# Tuning a minibinder against 50S ribosomal protein L11 methyltransferase

The target is 50S ribosomal protein L11 methyltransferase from unclassified Anaerolineae, possibly a single domain of it.

Target sequence: MKLGANFALGVDTDEAAVKVSRENADVNGIAAGQFTLGIGSVPEILEGRFGVRSAPLVLANILAPVIIRLFDDGLADLVAPGGVLILSGILQEQVESVVSAAQAHGMELIEKKQMGDWVALLVQDSRVEDQDQSRITNHDSRISIL

Starting binder: SNFFLAKIALNKKKKKKLDKKILEEIIELLLIFAERIYKIQYSNLSDEEKIKQIRKTRILIISLIISVLERYEKELKKSQ

In silico complex, binder last:
Amino acid sequence: MKLGANFALGVDTDEAAVKVSRENADVNGIAAGQFTLGIGSVPEILEGRFGVRSAPLVLANILAPVIIRLFDDGLADLVAPGGVLILSGILQEQVESVVSAAQAHGMELIEKKQMGDWVALLVQDSRVEDQDQSRITNHDSRISIL
Amino acid sequence: SNFFLAKIALNKKKKKKLDKKILEEIIELLLIFAERIYKIQYSNLSDEEKIKQIRKTRILIISLIISVLERYEKELKKSQ
């Protein structure tokens, strides 16, 4: 598979977790050129420690309180123009607080999908689709995750 | 706390948005694995084994997401 120099970056603040993740990726046939692993979090990515500062697809698969803190750390800034952020690991009762955090950082909910008690949210920068903010289709969005 | 970025290397002259269909596939994978992680968390396994199995599950999710993105890139190249 040839998708460029760095296809995916995974980070974790726990060095042992990074080592286990690399070992498991090797067992599952994920080549090092497809998946870079680093020790750190949002601020370390933003400063360029891992060779990329933003991406067209960002995933935060972690507990809702951590997602909210990551927004304060600059999570929305990791999303490249025209890109999306998928948030998962969210219980239904936590959705409103996570959406509020996303909105406070300039992101809007595009889609919500639920399976059992678990929710995933698709959000994006509210100013991305059009240079004219008054015509962004998100104004009349019927965003629901089935 | 794992955090995953995906960058799709596309034509340098074009801004590229991910197809909504591909995003929905990724969302469904994340929800399926949230249920799997929930079952591990509430199982009778020791705390140490729960952590181990959850970490393995997270890497599997990433592997499958990478596979989805690889398929999308191949489909894009065929349409060029």
């Amino acid at each position: 598979m040839k998708l460029g120099a760095n296809f995916a970056l995974g980070v974790d603040t726990d060095e042992a977790a990074v080592k286990v993740s690399r070992e498991n990726a090797d067992v599952n046939g994920i080549a090092a050129g497809q998946f870079t692993l680093g020790i750190g979090s949002v601020p370390e990515i933003l400063e360029g420690r891992f060779g990329v500062r933003s991406a067209p697809l960002v995933l935060a698969n972690i507990l809702a309180p951590v997602i909210i803190r990551l927004f304060d750390d600059g999570l929305a800034d990791l999303v490249a123009p025209g890109g999306v952020l998928i948030l998962s690991g969210i219980l239904q009762e936590q959705v409103e607080s996570v959406v509020s955090a996303a909105q406070a950082h300039g992101m809007e909910l595009i889609e919500k999908k639920q399976m059992g008690d678990w929710v995933a949210l698709l959000v994006q920068d509210s100013r991305v689709e059009d240079q004219d903010q008054s015509r962004i289709t998100n104004h009349d969005s019927r965003i629901s995750i089935l | 706390s794992n955090f995953f970025l995906a960058k799709i290397a596309l034509n340098k002259k074009k801004k590229k948005k991910l197809d909504k269909k591909i995003l929905e596939e990724i969302i469904e994978l994340l929800l399926i694995f949230a249920e799997r992680i929930y079952k591990i968390q509430y199982s009778n396994l020791s705390d140490e084994e729960k952590i181990k199995q959850i970490r393995k599950t997270r890497i599997l999710i990433i592997s499958l997401i990478i596979s989805v993105l690889e398929r999308y890139e191949k489909e894009l190249k065929k349409s060029q």

Every structure here, and every verdict on binding drawn from it, is computed rather than measured.

## Round 1: I62M

The predicted outcome of I62M is improved engagement of the target. In the binder's second helix, Ile62 rests against target Phe35; methionine keeps that contact and also reaches target Leu37. A longer, flexible side chain plausibly fits this hydrophobic patch better, although other contacts rearrange too. The variant becomes the parent sequence, on which further mutations are made.

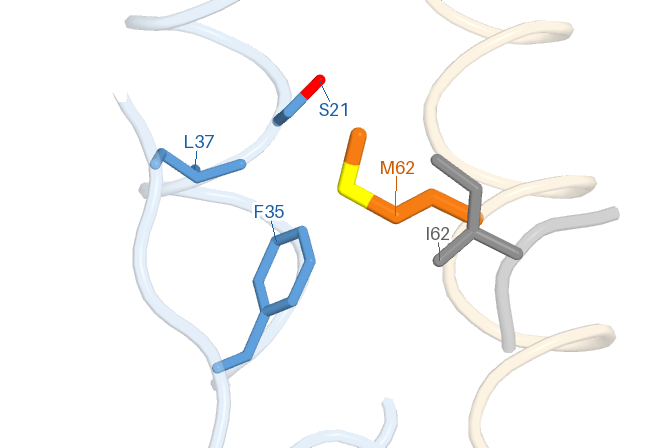
I62M near target Ser21, Phe35 and Leu37, with the old side chain gray, the new one orange and target residues blue. These views use one predicted model apiece and draw its polar contacts as dashes; the text counts only contacts that most of the models share.

## Round 2: E35N

Modelled engagement by the E35N variant persists essentially unchanged. Glu35, in the binder's first helix, lies against target Trp118, which the shorter asparagine only grazes in a shifted pose. The negative charge therefore seems dispensable here, but removing it earns nothing, and the parent sequence stays.

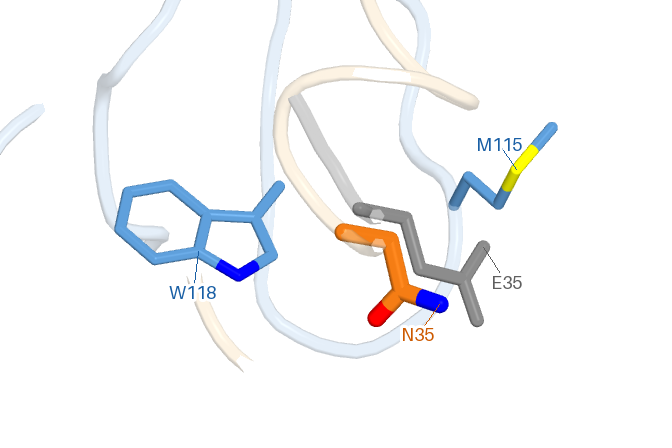
E35N beside target Met115 and Trp118.

## Round 3: L5I and K12E

Our model estimates that L5I with K12E leaves binding about the same. On the binder's strand, Leu5 pairs its backbone with target Gly10 and touches target Ile45, Val58 and Leu78. Ile5 pairs with target Val11 instead and touches that residue and Leu70, apparently an even hydrophobic trade. Binder loop position 12 has no lasting contact with either charge. Neither mutation is kept.

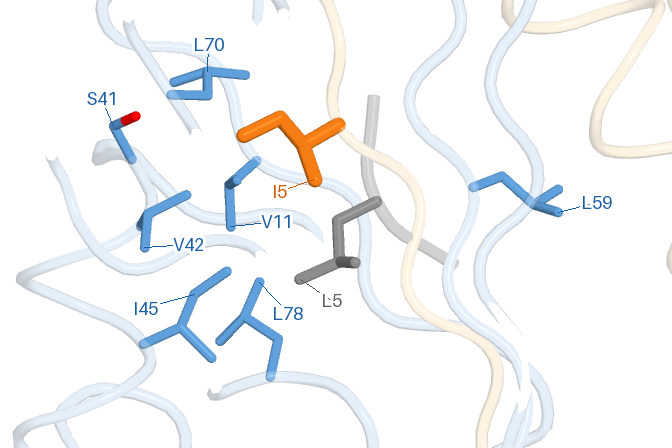
L5I among target residues including Val11, Ile45, Leu70 and Leu78.

## Round 4: F4V, K20P and I59F

With F4V, K20P and I59F, predicted binding is probably indistinguishable from that of the parent sequence. Binder strand position 4 only skims the target before and after, and proline at first-helix position 20 gives up a faint contact with target Glu111. In the second helix, Phe59 keeps target Ser21 and Asn24 while exchanging Val20 for Ala25, Ile30 and Phe35. The pose moves, the wider aromatic footprint comes with no net gain, and all three mutations are dropped.

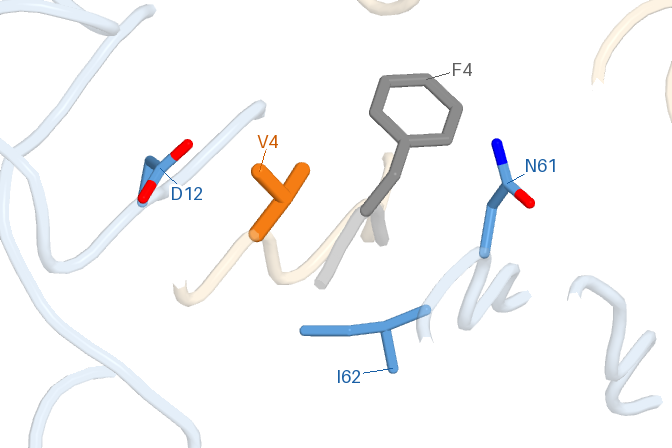
F4V near target Asp12, Asn61 and Ile62, with the old binder overlaid on the new pose.

## Round 5: F3L

For the F3L variant, computed affinity stays level. The binder's loop residue Phe3 leans on target Val11 and Leu70, whereas leucine merely brushes target Val11, Leu59 and Ala60. The binder also repositions, which may offset the lost packing. Phe3 remains.

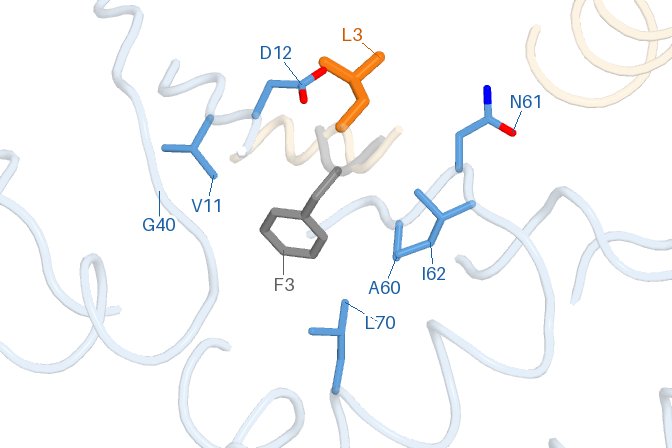
F3L with target residues including Val11, Ala60 and Leu70.

## Round 6: A9I, L10T and L31A

The variant carrying A9I, L10T and L31A, modelled with the target, is seemingly a far weaker binder, and it cannot be placed reliably. In the parent sequence, Ala9 on the strand and Leu10 just after it hardly meet the target. First-helix Leu31, however, nestles among target Lys113, Gln114, Met115, Trp118, Val119 and Ala120. Shrinking that leucine is the likeliest cause, though it is not tested alone. The set is discarded.

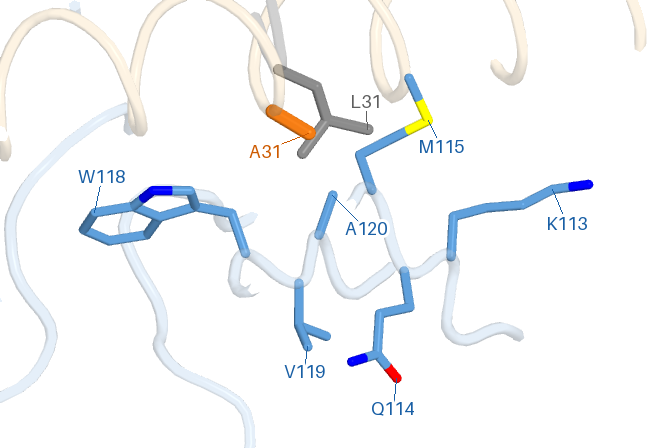
L31A against the target stretch from Lys113 to Met115 and from Trp118 to Ala120.

## Round 7: K7E and L31I

The expected result of K7E with L31I is a loss of engagement. Binder strand residue Lys7 makes a backbone hydrogen bond to target Ala8 and lies along target Val52 and Ala55; glutamate manages only glancing contacts. Binder Ile31 stays in the leucine's site but loses target Gln114 and Val119, perhaps because it branches closer to the backbone. Either change could be responsible, and neither is retained.

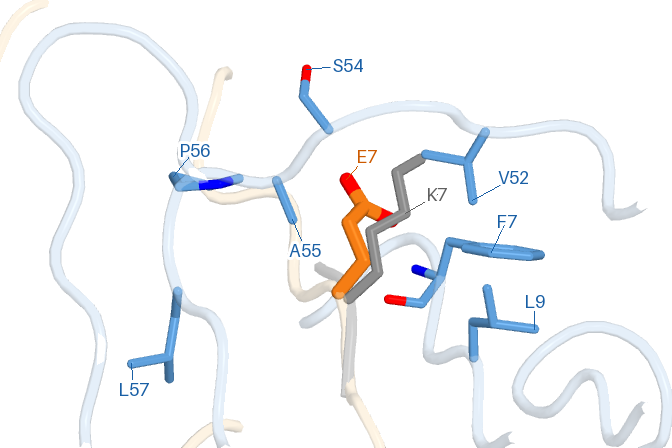
K7E near target residues including Phe7, Leu9, Val52 and Ala55.

## Round 8: N2R and E24Q

With N2R and E24Q, predicted engagement wanes. Binder loop position 2 stays only loosely associated with target Asp12 and Asp14, so arginine gains no salt bridge. In the first helix, Gln24 replaces a like-charge approach to target Glu111 with hydrogen bonds to that residue and Lys113, which looks favorable. Binder Ile66 does lose target Phe35, but the contacts do not clearly explain the decline. The parent sequence stands.

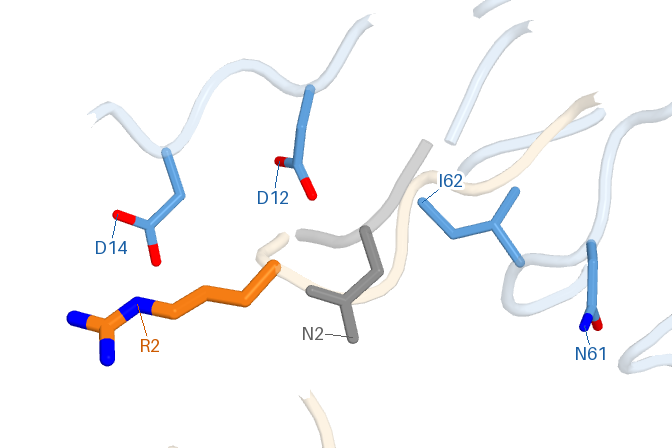
N2R near target Asp12, Asp14, Asn61 and Ile62.

## Round 9: A34Q

Our model estimates that A34Q boosts binding. Ala34, in the binder's first helix, touches only target Trp118. Glutamine preserves that contact, extends to target Gly89 and hydrogen-bonds to target Asn61. A slender polar side chain seems to fill the available space without crowding it. A34Q joins I62M in the parent sequence.

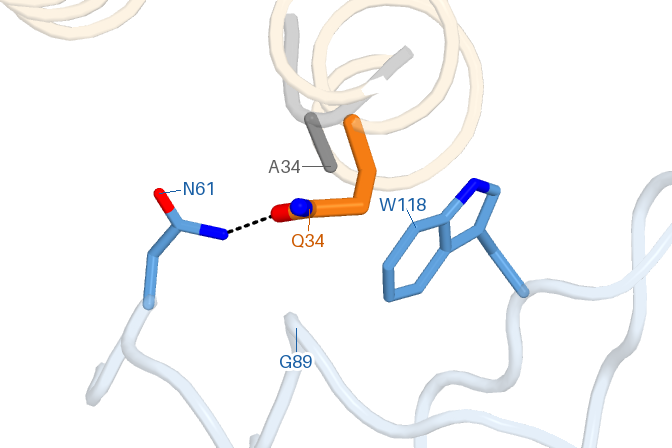
A34Q with target Asn61, Gly89 and Trp118.

## Round 10: L30H

L30H is flagged by the prediction as probably much looser than the parent sequence. First-helix Leu30 contacts target Ser88; histidine keeps this and adds target Leu59, while binder Glu35 loses target Trp118. These modest changes hardly account for so large a drop. One possibility is the cost of burying a polar ring without a hydrogen-bond partner. Leu30 stays.

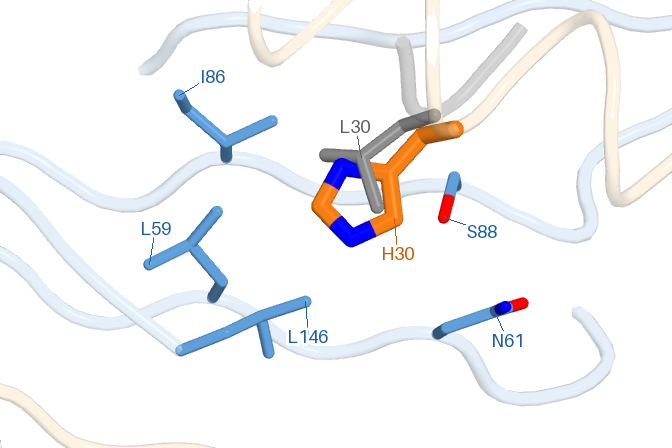
L30H among target residues including Leu59, Ile86 and Ser88.

## Round 11: A9S

For A9S, predicted affinity holds level with the parent sequence. Ala9, at the end of the binder's strand, has no persistent contact, while serine meets target Pro56. This small addition appears to matter little and is not carried forward.

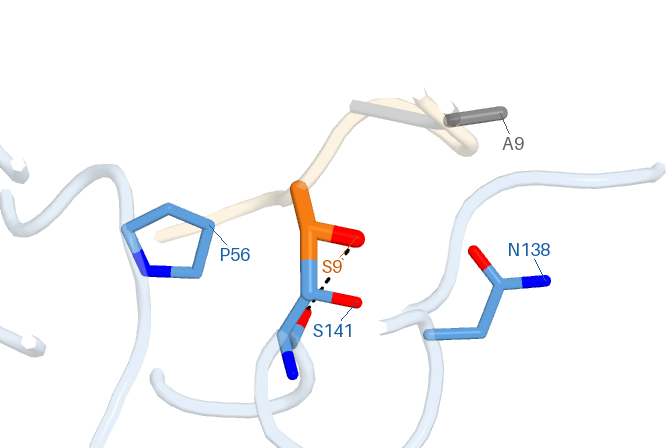
A9S near target Pro56, Asn138 and Ser141, with the old binder overlaid on the new pose.

## Round 12: L5I and K7I

Modelled in the complex, the variant with L5I and K7I is seemingly a stronger binder. The strand pairing slides: the backbone partner of binder position 5 moves from target Leu9 to Val11, and that of position 7 from target Phe7 to Leu9. Ile7 takes over Leu5's former patch of target Leu9, Ile45, Ala55 and Val58, adding Val52 and Leu78, while Ile5 meets target Ile62.

Isoleucine favors strands and should suit this greasy surface better than lysine. L5I brings no gain alongside K12E in round 3, which points to K7I or the combination. Both enter the parent sequence.

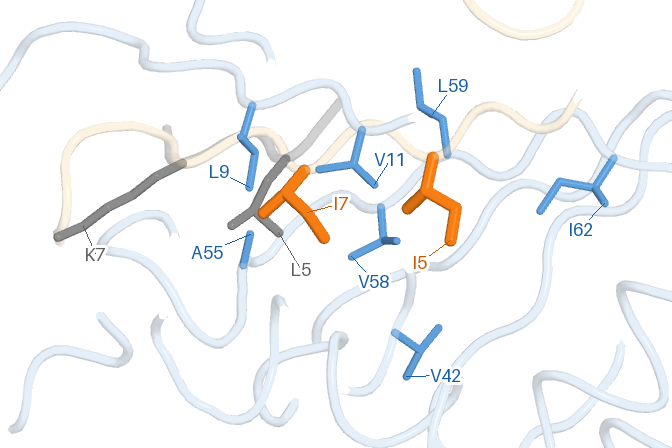
L5I and K7I with target residues including Leu9, Val11, Val58 and Ile62, the old binder overlaid on the new pose.

## Round 13: I32P

The computed outcome of I32P is a loss of engagement. Both side chains touch target Met115, but proline lacks the backbone hydrogen that a helix uses and may distort the binder's first helix. Distant contacts change too, with binder Phe3 leaving target Asp12, Thr13 and Ser41. Ile32 is retained.

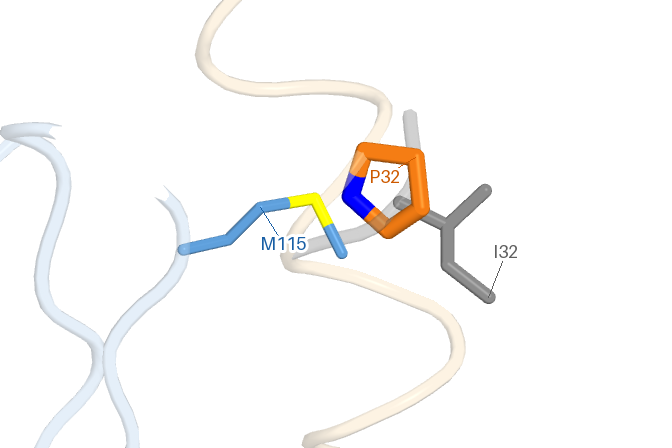
I32P beside target Met115.

## Round 14: E24K

Engagement by the E24K variant is predicted to remain much the same. First-helix Glu24 sits against target Glu111 and Lys113, despite sharing the former's charge. Lysine removes that repulsion but scarcely reaches Glu111, so lost packing may cancel the benefit. The parent sequence is unchanged.

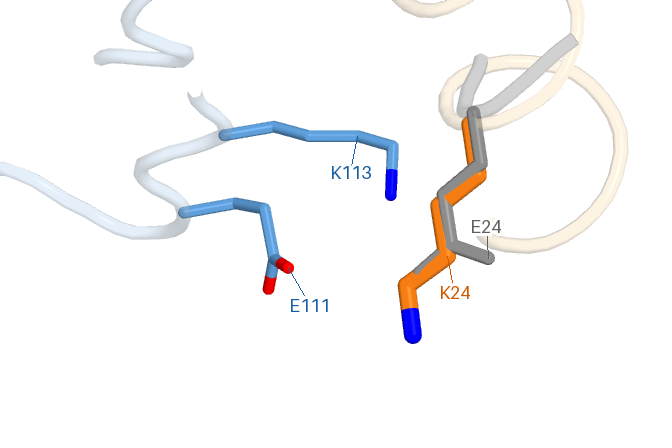
E24K beside target Glu111 and Lys113.

## Round 15: F33Y, I66M and K74E

By our model's estimate, F33Y, I66M and K74E together strengthen binding. In the binder's first helix, Tyr33 reaches target Asn61, where phenylalanine had no stable partner. In the second, Met66 trades isoleucine's contact with target Gln34 for target Asn6, Phe7 and Ala8, while position 74 remains unengaged. The longer reach at 33 and 66 is a plausible explanation, but the contributions cannot be separated. All three are adopted.

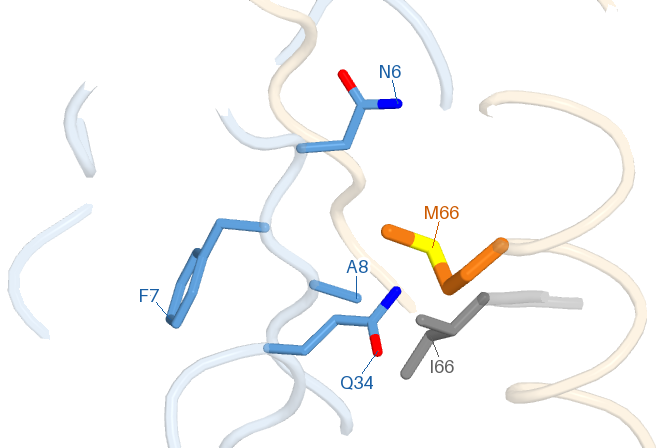
I66M with target Asn6, Phe7, Ala8 and Gln34.

## Round 16: K12R

K12R is probably indistinguishable from the parent sequence in predicted binding. Neither side chain at this binder loop position holds on to the target, and the charge is conserved. Binder Glu73 loses its hydrogen bond to target Asn6 at no evident cost. Lys12 stays.

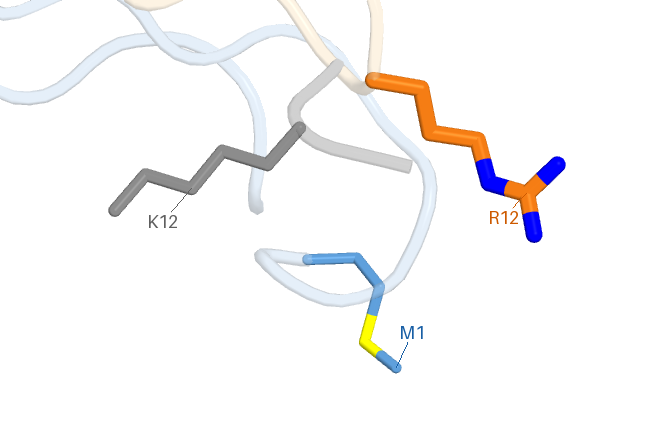
K12R with target Met1.

## Round 17: E35V and M62F

For the variant with E35V and M62F, expected affinity falls. First-helix Glu35 spans target Met115 and Trp118, but the shorter valine retains only Met115. Second-helix Phe62 touches target Phe35 as methionine does, though its rigid ring may fit less easily. Binder Phe3 also parts from target Ser41, Val66 and Leu70. Neither mutation can be singled out, and both are dropped.

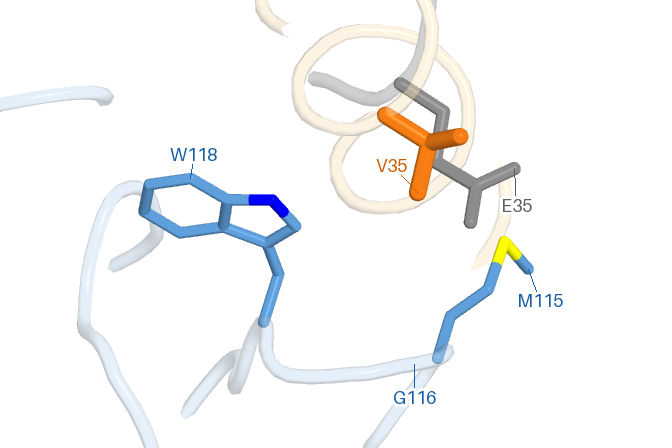
E35V near target Met115, Gly116 and Trp118.

## Round 18: Q34W

The Q34W variant, modelled with the target, appears to bind more weakly. In the binder's first helix, tryptophan keeps glutamine's hydrogen bond to target Asn61 and its contacts with Gly89 and Trp118, and adds target Ile62, Leu63 and Ser88. Yet binder Phe4, Ile5 and Ile7 lose packing against target Gly10, Ile62 and Leu9, respectively. The bulky ring may gain its contacts at the strand's expense. Gln34 remains.

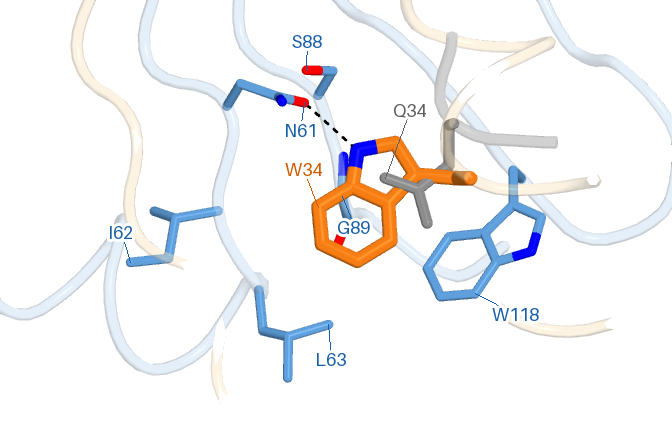
Q34W among target Asn61, Ile62, Leu63, Ser88, Gly89 and Trp118.

## The resulting design

The best design carries L5I, K7I, F33Y, A34Q, I62M, I66M and K74E. It is predicted to bind far better than the starting sequence, with a confidently modelled interface.

Final binder: SNFFIAIIALNKKKKKKLDKKILEEIIELLLIYQERIYKIQYSNLSDEEKIKQIRKTRILIMSLIMSVLERYEEELKKSQ

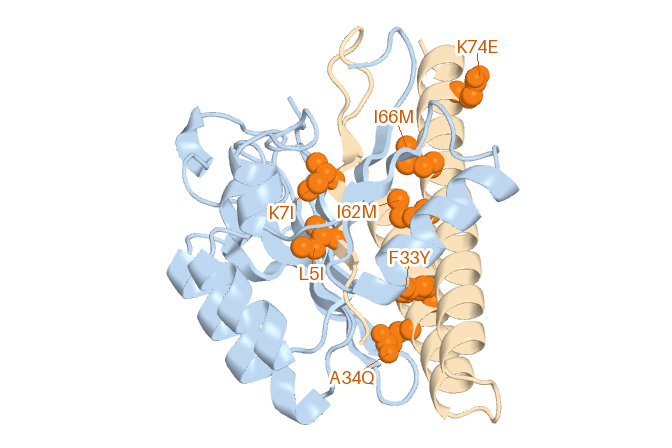
The final complex, with the target pale blue, the binder pale orange and side chains that differ from the start as orange spheres.

## What this target wants

The predictions favor a binder strand that pairs with target backbone on both sides, along Phe7 to Val11 and Leu57 to Asn61. Isoleucines at binder positions 5 and 7 work well together, the latter covering the hydrophobic patch around target Ile45 and Val58.

In the binder's first helix, they favor Leu30 against target Leu59 and Ile86, Leu31 in the site around target Met115 and Trp118, and a slim hydrogen-bonding glutamine at 34 facing target Asn61. In the second, flexible methionine suits position 62 beside target Phe35. Binder Tyr33 and Met66 are supported only as a group with Glu74.

The models argue against histidine at binder position 30, proline at 32, tryptophan at 34 and, less directly, a smaller or differently branched residue at 31. Charge changes at 12 and 24 show no benefit. Added contacts appear worthwhile only when the side chain suits its surroundings and the strand and both helices can stay seated together.